# Nanobody variants against ribosomal RNA small subunit methyltransferase I

Target, ribosomal RNA small subunit methyltransferase I from Betaproteobacteria: MPQEAGAQAQRLKELEALSRRLGQTQLMIETPYRNGALLRALLSALAPDTWLSVSCGLTLPGGWTRSARVAQWRQRPMELPADVPAVFALLAG

Starting nanobody, numbered sequentially along the chain: QVQLQESGGGLVQAGGSLRLSCAASGSIISKYEMTWYRQAPGKQREWVATMFPGGNKLYASSVEGRFTLSRDNAKNTVYLQMNSLKPEDTAVYYCNLWEDERDYWGQGTQVTVSS

Modelled complex:
């Protein structure tokens, strides 16, 4: 992902627009220590009705997935582990 | 109709322990995310811990190692064991169940930790 916040936000919005145009899920992977930053960027940049799924550590004991609209993510905060890989998926509503 | 009832709050000295309970009716807790949040006066609601349907647990860094989630499916109840309490843990603690894009909330239980 782009290092600057503005470039990252624009990139995320482009992925959302692509998802909306094609009706397709867009996948993103980050290094584990950047999981929290990516989540914050997604929740700041994406439209409230976009679906966001985060799958963390699915090949490990304690793996989990949460899928919700961005608006619901904003109302249900959580910290993502910084030491476990995560996959982020978005599907524009 | 889903209802959640928290209990177990109270006044405790720093370093002490409390066990919160969240009993649910109208839903089966093992099928959904069960979350504890807390809110101190004048502050935003803070995430504390989540139990996922598979039994996986995730904790806020501020409570990791001190708080422990557990669940009794026969009683349809989730628990939060709070050890080594600090004054900054003082808040109203809310239980939340997330079912089919809907949040269900308990009314909250007050936890006060005195120094």
């Amino acid at each position: 992902m782009p290092q600057e916040a503005g470039a990252q936000a624009q990139r995320l919005k482009e992925l959302e627009a692509l998802s909306r145009r094609l009706g397709q899920t867009q996948l993103m992977i980050e290094t584990p220590y950047r999981n929290g930053a990516l989540l914050r960027a997604l929740l700041s940049a994406l439209a409230p009705d976009t679906w966001l799924s985060v799958s963390c550590g699915l090949t490990l004991p304690g793996g989990w997935t949460r899928s919700a609209r961005v608006a619901q993510w904003r109302q249900r905060p959580m910290e993502l582990p910084a030491d476990v890989p995560a996959v982020f998926a978005l599907l524009a509503g | 109709q889903v209802q959640l009832q928290e209990s177990g709050g109270g006044l405790v000295q720093a370093g002490g322990s409390l066990r919160l309970s969240c009993a649910a009716s109208g839903s089966i807790i093992s099928k959904y995310e069960m979350t504890w949040y807390r809110q101190a006066p004048g502050k935003q609601r803070e995430w504390v811990a989540t139990m996922f349907p598979g039994g996986n647990k995730l904790y806020a860094s501020s409570v990791e190692g001190r708080f422990t989630l557990s669940r009794d499916n026969a009683k349809n109840t989730v628990y939060l064991q709070m050890n080594s309490l600090k004054p900054e843990d003082t808040a109203v603690y809310y239980c939340n169940l997330w079912e089919d894009e809907r949040d269900y909330w308990g009314q909250g239980t007050q936890v006060t930790v005195s120094s």

All structures and effects described here were computed, and none was confirmed by experiment.

## 1. L58V and D103R

Taken together, L58V (CDR2) and D103R (CDR3) appeared to disfavor predicted binding. V58 still touched target W64 but traded P81 for M78. Reversing the charge at 103 replaced a salt bridge to target R76 with a hydrogen bond to Q75. Binder N96 also lost its hydrogen bond to R76, a plausible further cost. The starting design remained the parent.

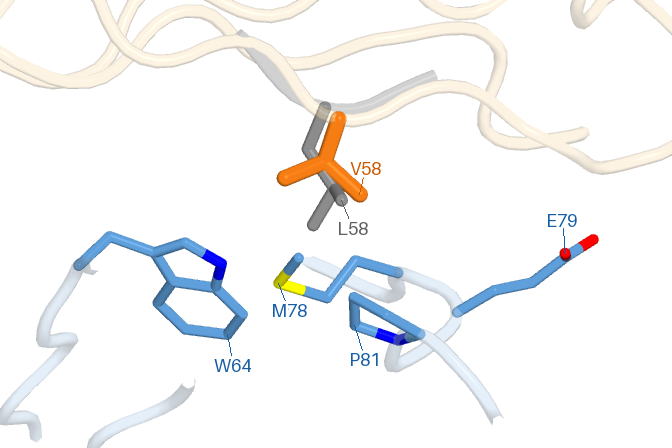
L58V, with the old side chain gray, the new one orange and target W64, M78, E79 and P81 blue. Each close-up shows one of several predicted models, with close polar atoms joined by dashes; a bond that most other predictions lack is treated as absent in the text.

## 2. N96W and W98N

The CDR3 substitutions N96W and W98N left predicted affinity about level. W96 gave up the hydrogen bond to target R76 and only grazed Q75, while N98 kept R76 but lost Q72. Binder E33 lost its R76 salt bridge. A new hydrogen bond from framework Y37 to the target's P77 backbone may have compensated. Neither substitution was kept.

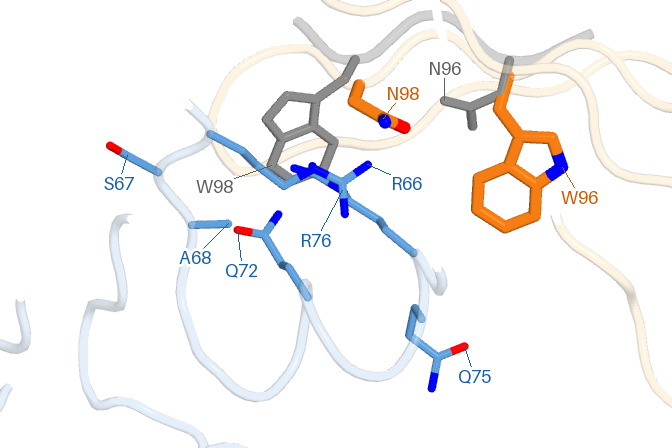
N96W and W98N near target Q72, Q75 and R76.

## 3. T35Y and F52I

Against the parent, T35Y (CDR1) and F52I (CDR2) were predicted to make a far poorer binder. No reliable binding mode emerged. F52 had rested on target W64 and M78, while T35 had only brushed R76. Losing the flat ring or crowding position 35 could each have been responsible, and both substitutions were dropped.

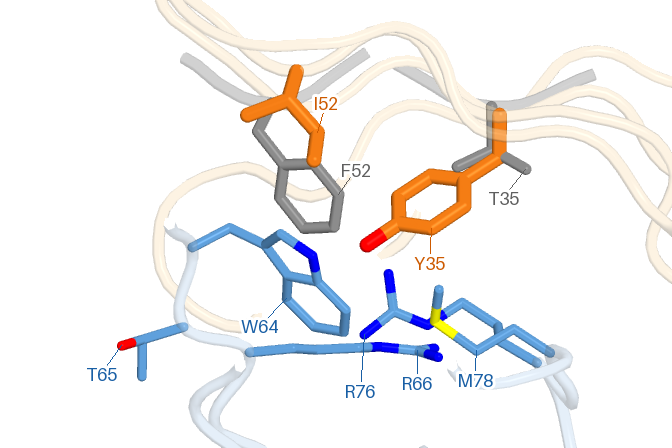
T35Y and F52I near target W64, R76 and M78.

## 4. N56T and W98Y

With N56T (CDR2) and W98Y (CDR3), binding was expected to increase. T56 still lay against the target's G62 loop, with its hydrogen bond moved from the G63 backbone to that of G62. Y98 retained target Q72 and R76 and added A68, suggesting that the smaller ring fitted well between strand and helix. Binder Y37 also bonded to the P77 backbone. This variant became the parent.

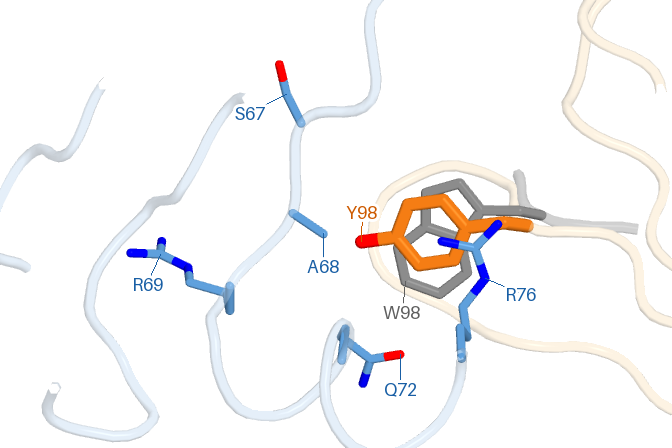
W98Y near target A68, Q72 and R76.

## 5. F52W and E101Y

As a pair, F52W and E101Y (CDR3) appeared to favor predicted binding. F52 had touched only target W64 in this parent, whereas the larger indole covered W64, T65, R66 and M78. Y101 gave up a salt bridge to target R69 but kept W51, added S67 and bonded through its backbone to Q72. Binder Y98 gained hydrogen bonds to Q72 and the S67 backbone. Broader aromatic coverage of the strands probably helped, and both substitutions were carried forward.

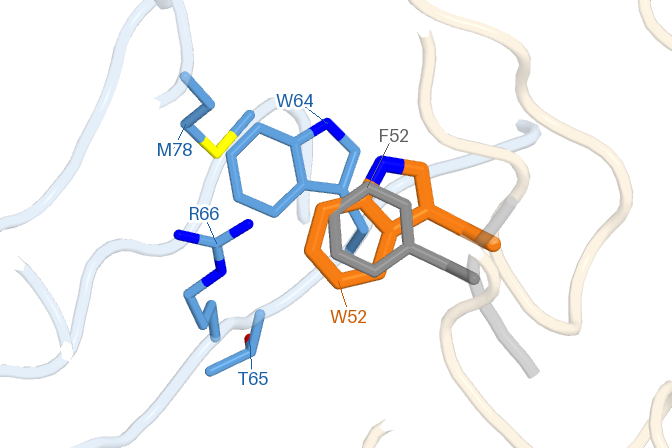
F52W against target W64, T65, R66 and M78.

## 6. T35S, R102N and D103P

T35S and the CDR3 substitutions R102N and D103P boosted predicted affinity. Position 35 still only skimmed target R76, and 102 lost its faint contact with Q72. P103 packed against both residues, giving up aspartate's salt bridge and hydrogen bond, while framework W105 gained contact with R76. Although binder Y98 and Y101 also lost hydrogen bonds to Q72, added packing and a stiffer loop may have outweighed the losses. All three substitutions entered the parent.

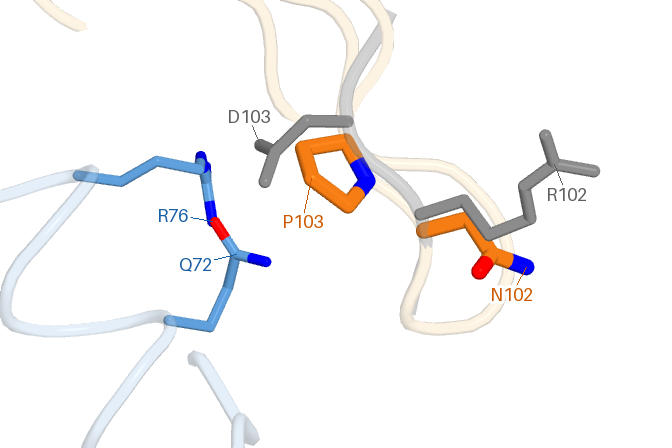
R102N and D103P near target Q72 and R76.

## 7. E33N, W52T and P103D

Relative to the new parent, E33N (CDR1), W52T and P103D were predicted to make a much weaker binder. The complex could not be placed with confidence. The variant removed the charge that paired with target R66 and R76, the indole over W64 and the proline against Q72, so no single cause could be identified. It was discarded.

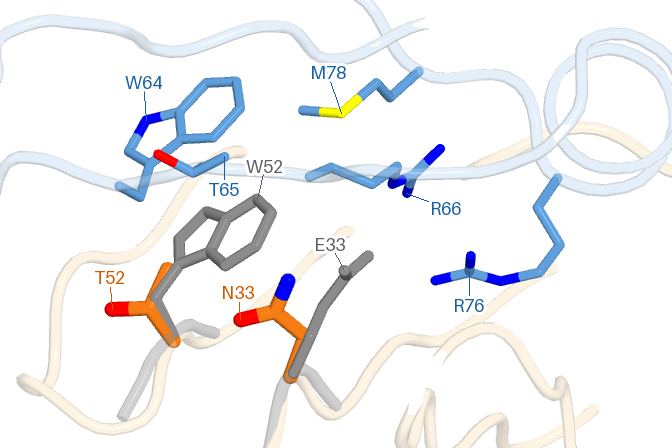
E33N and W52T, overlaid on the parent's pose near target W64, R66 and R76.

## 8. S35N and W52I

With S35N and W52I, binding was expected to fall sharply. No dependable pose was found. S35 had been marginal at target R76, whereas W52 had covered W64 through R66, plus M78. Isoleucine probably could not span that surface, although, as in variant 3, position 35 had also grown. The parent was retained.

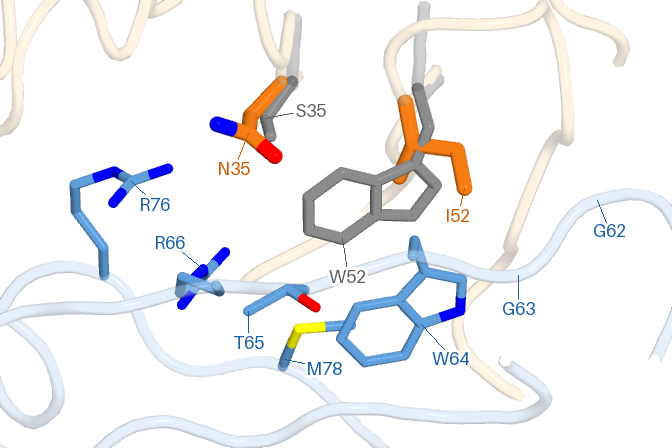
S35N and W52I, overlaid on the parent's pose near target W64, R66, R76 and M78.

## 9. T50I and P103V

In combination, T50I (CDR2) and P103V appeared to disfavor predicted binding. T50 had grazed target R66, and I50 added only a light touch on M78. V103 kept proline's partners, Q72 and R76. Binder W52 lost M78 and Y101 lost S67, but new hydrogen bonds formed elsewhere, so the contacts did not clearly explain the decline. Neither substitution was adopted.

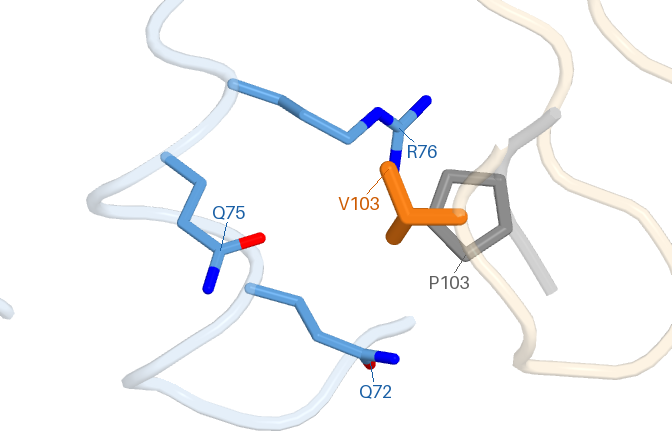
P103V near target Q72, Q75 and R76.

## 10. L58D, Y101L and P103A

L58D, Y101L and P103A severely compromised predicted affinity. The binding mode became uncertain. L58 had lain against target W64 and P81, a nonpolar patch likely to suit a carboxylate poorly. The other substitutions removed the rings that had met W51 and S67, and Q72 and R76. The parent was unchanged.

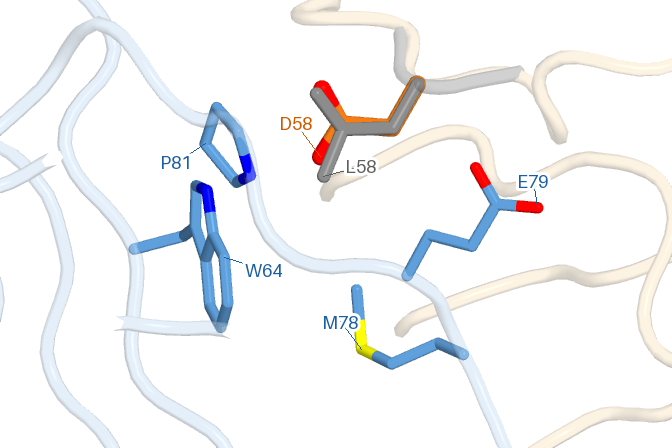
L58D, overlaid on the parent's pose near target W64, M78, E79 and P81.

## 11. S35A and Y98W

Against the parent, S35A and Y98W were predicted to give a poorer binder. A35 lost serine's slight contact with target R76. W98 touched A68, Q72 and R76 but lacked tyrosine's hydrogen bond to the S67 backbone. Binder P103 also lost its packing, perhaps displaced by the bulkier ring. The variant was set aside.

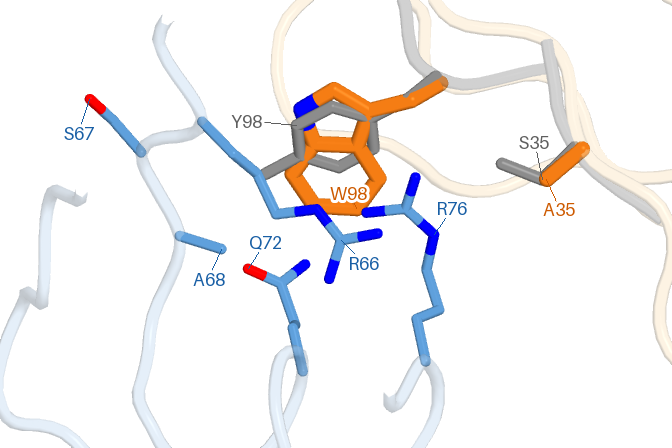
S35A and Y98W near target S67, A68, Q72 and R76.

## 12. E33D, L58I and Y98S

With E33D, L58I and Y98S, binding was expected to drop steeply. No convincing complex formed in the prediction. Aspartate kept the charge but may have been too short to bridge target R66 and R76. Serine removed the ring that had rested on R76, and isoleucine altered the shape facing W64 and P81. None was retained.

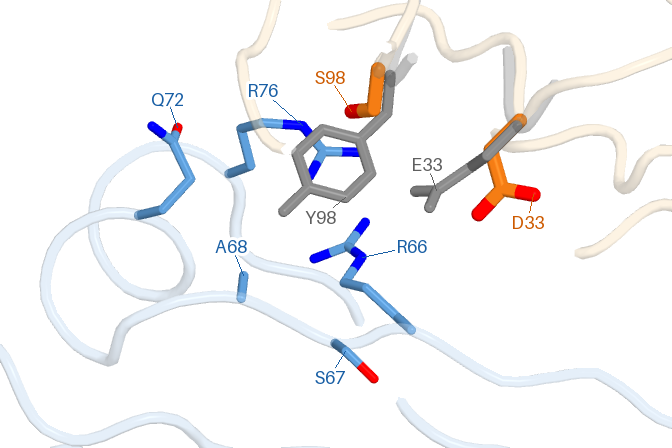
E33D and Y98S, overlaid on the parent's pose near target R66, S67 and R76.

## 13. E33M and Y98W

Together, E33M and Y98W appeared to disfavor predicted binding strongly. The pose was again unresolved. Y98W had still allowed a defined complex in variant 11, which pointed toward E33M: methionine has similar reach to glutamate but cannot form salt bridges with target R66 and R76. The parent stood.

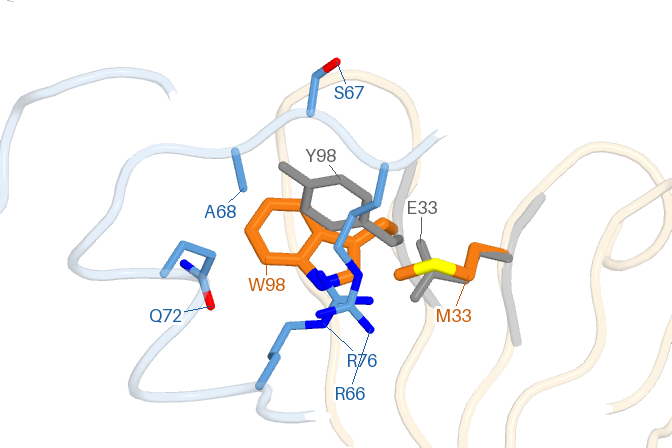
E33M and Y98W, overlaid on the parent's pose near target R66, S67 and R76.

## 14. Y101V and P103E

Y101V and P103E lowered predicted affinity. V101 kept target W51 and gained a backbone hydrogen bond to Q72 but no longer reached S67. E103 touched R76 without forming a salt bridge and lost the packing on Q72, so its charge apparently added little. Both were dropped.

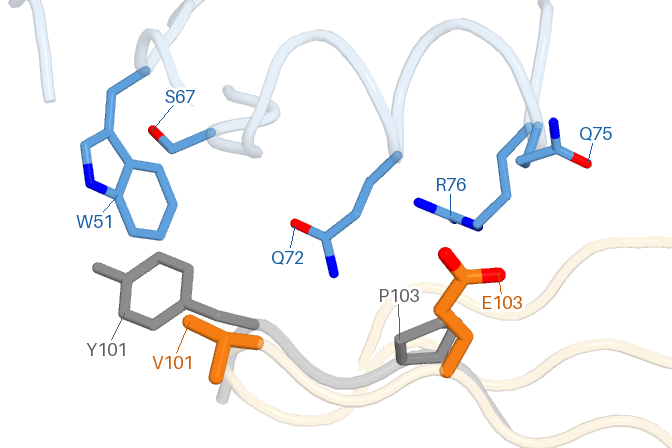
Y101V and P103E near target W51, S67, Q72 and R76.

## 15. N96R and Y98F

Compared with the parent, N96R and Y98F were predicted to make a far weaker binder. No trustworthy pose remained. Arginine put a positive charge where asparagine had bonded to target R76, inviting repulsion, and phenylalanine lacked the hydroxyl that probably engaged the S67 backbone. The variant was not kept.

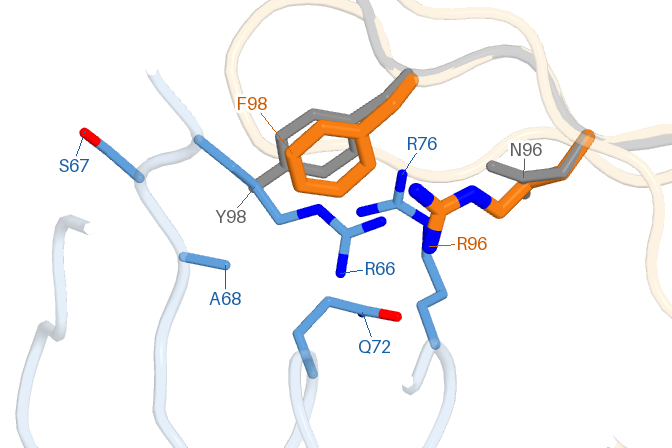
N96R and Y98F, overlaid on the parent's pose near target S67 and R76.

## 16. N96D and Y101R

With N96D and Y101R, binding was expected to decrease. D96 turned the hydrogen bond to target R76 into a salt bridge, while R101 kept W51 but lost S67. Losing the aromatic ring, or the cost of burying a new charge, may have outweighed that bridge. The parent was retained.

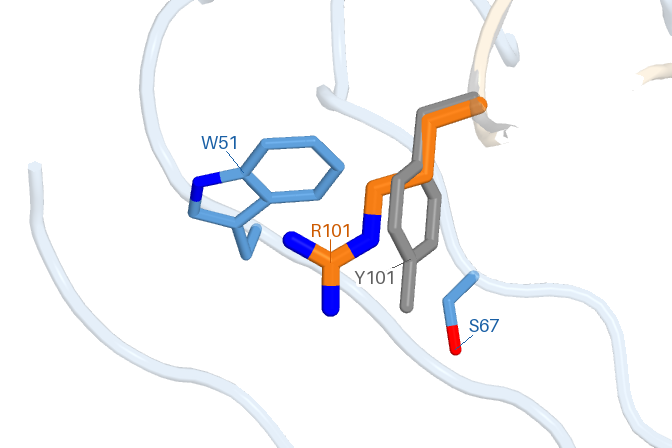
Y101R near target W51 and S67.

## What the predictions favor for this target

Variant 6 was the best overall, with a confidently modelled interface and far better predicted binding than the starting design. It carried T35S, F52W, N56T, W98Y, E101Y, R102N and D103P.

Final sequence: QVQLQESGGGLVQAGGSLRLSCAASGSIISKYEMSWYRQAPGKQREWVATMWPGGTKLYASSVEGRFTLSRDNAKNTVYLQMNSLKPEDTAVYYCNLYEDYNPYWGQGTQVTVSS

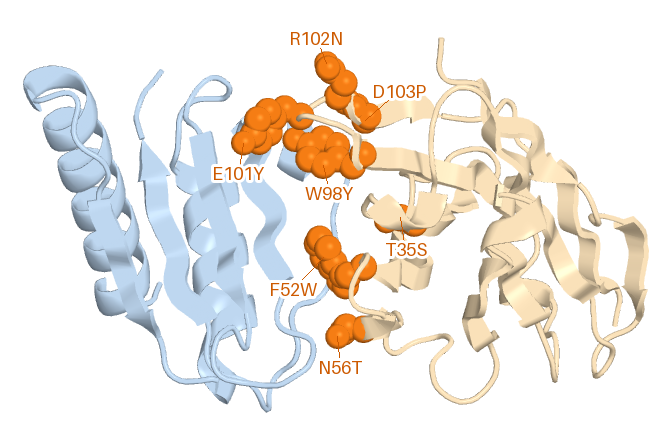
The final complex, with the target pale blue, the binder pale orange and side chains that differ from the start as orange spheres.

Substitutions were always made in groups, so preferences at single positions remain inferences. The predictions favored glutamate at binder position 33, paired with target R66 and R76. Around R76, they favored a hydrogen-bonding N96 and packing from Y98, P103 and W105. Extra acidic residues at 96 or 103 brought no evident benefit.

Along the target's strands, the predictions favored aromatics: W52 across W64 to R66 and M78, Y98 bonded to the S67 backbone, and Y101 against W51 and S67. Nonpolar L58 met target W64 and P81, and the small, polar T56 bonded to the G62 backbone. Framework Y37 and W47, never varied, covered the target loop from R76 to E79.

The predictions argued against replacing E33, placing small or aliphatic residues at 52, enlarging 35, putting a charge at 58, removing either CDR3 tyrosine, or bringing arginine close to target R76.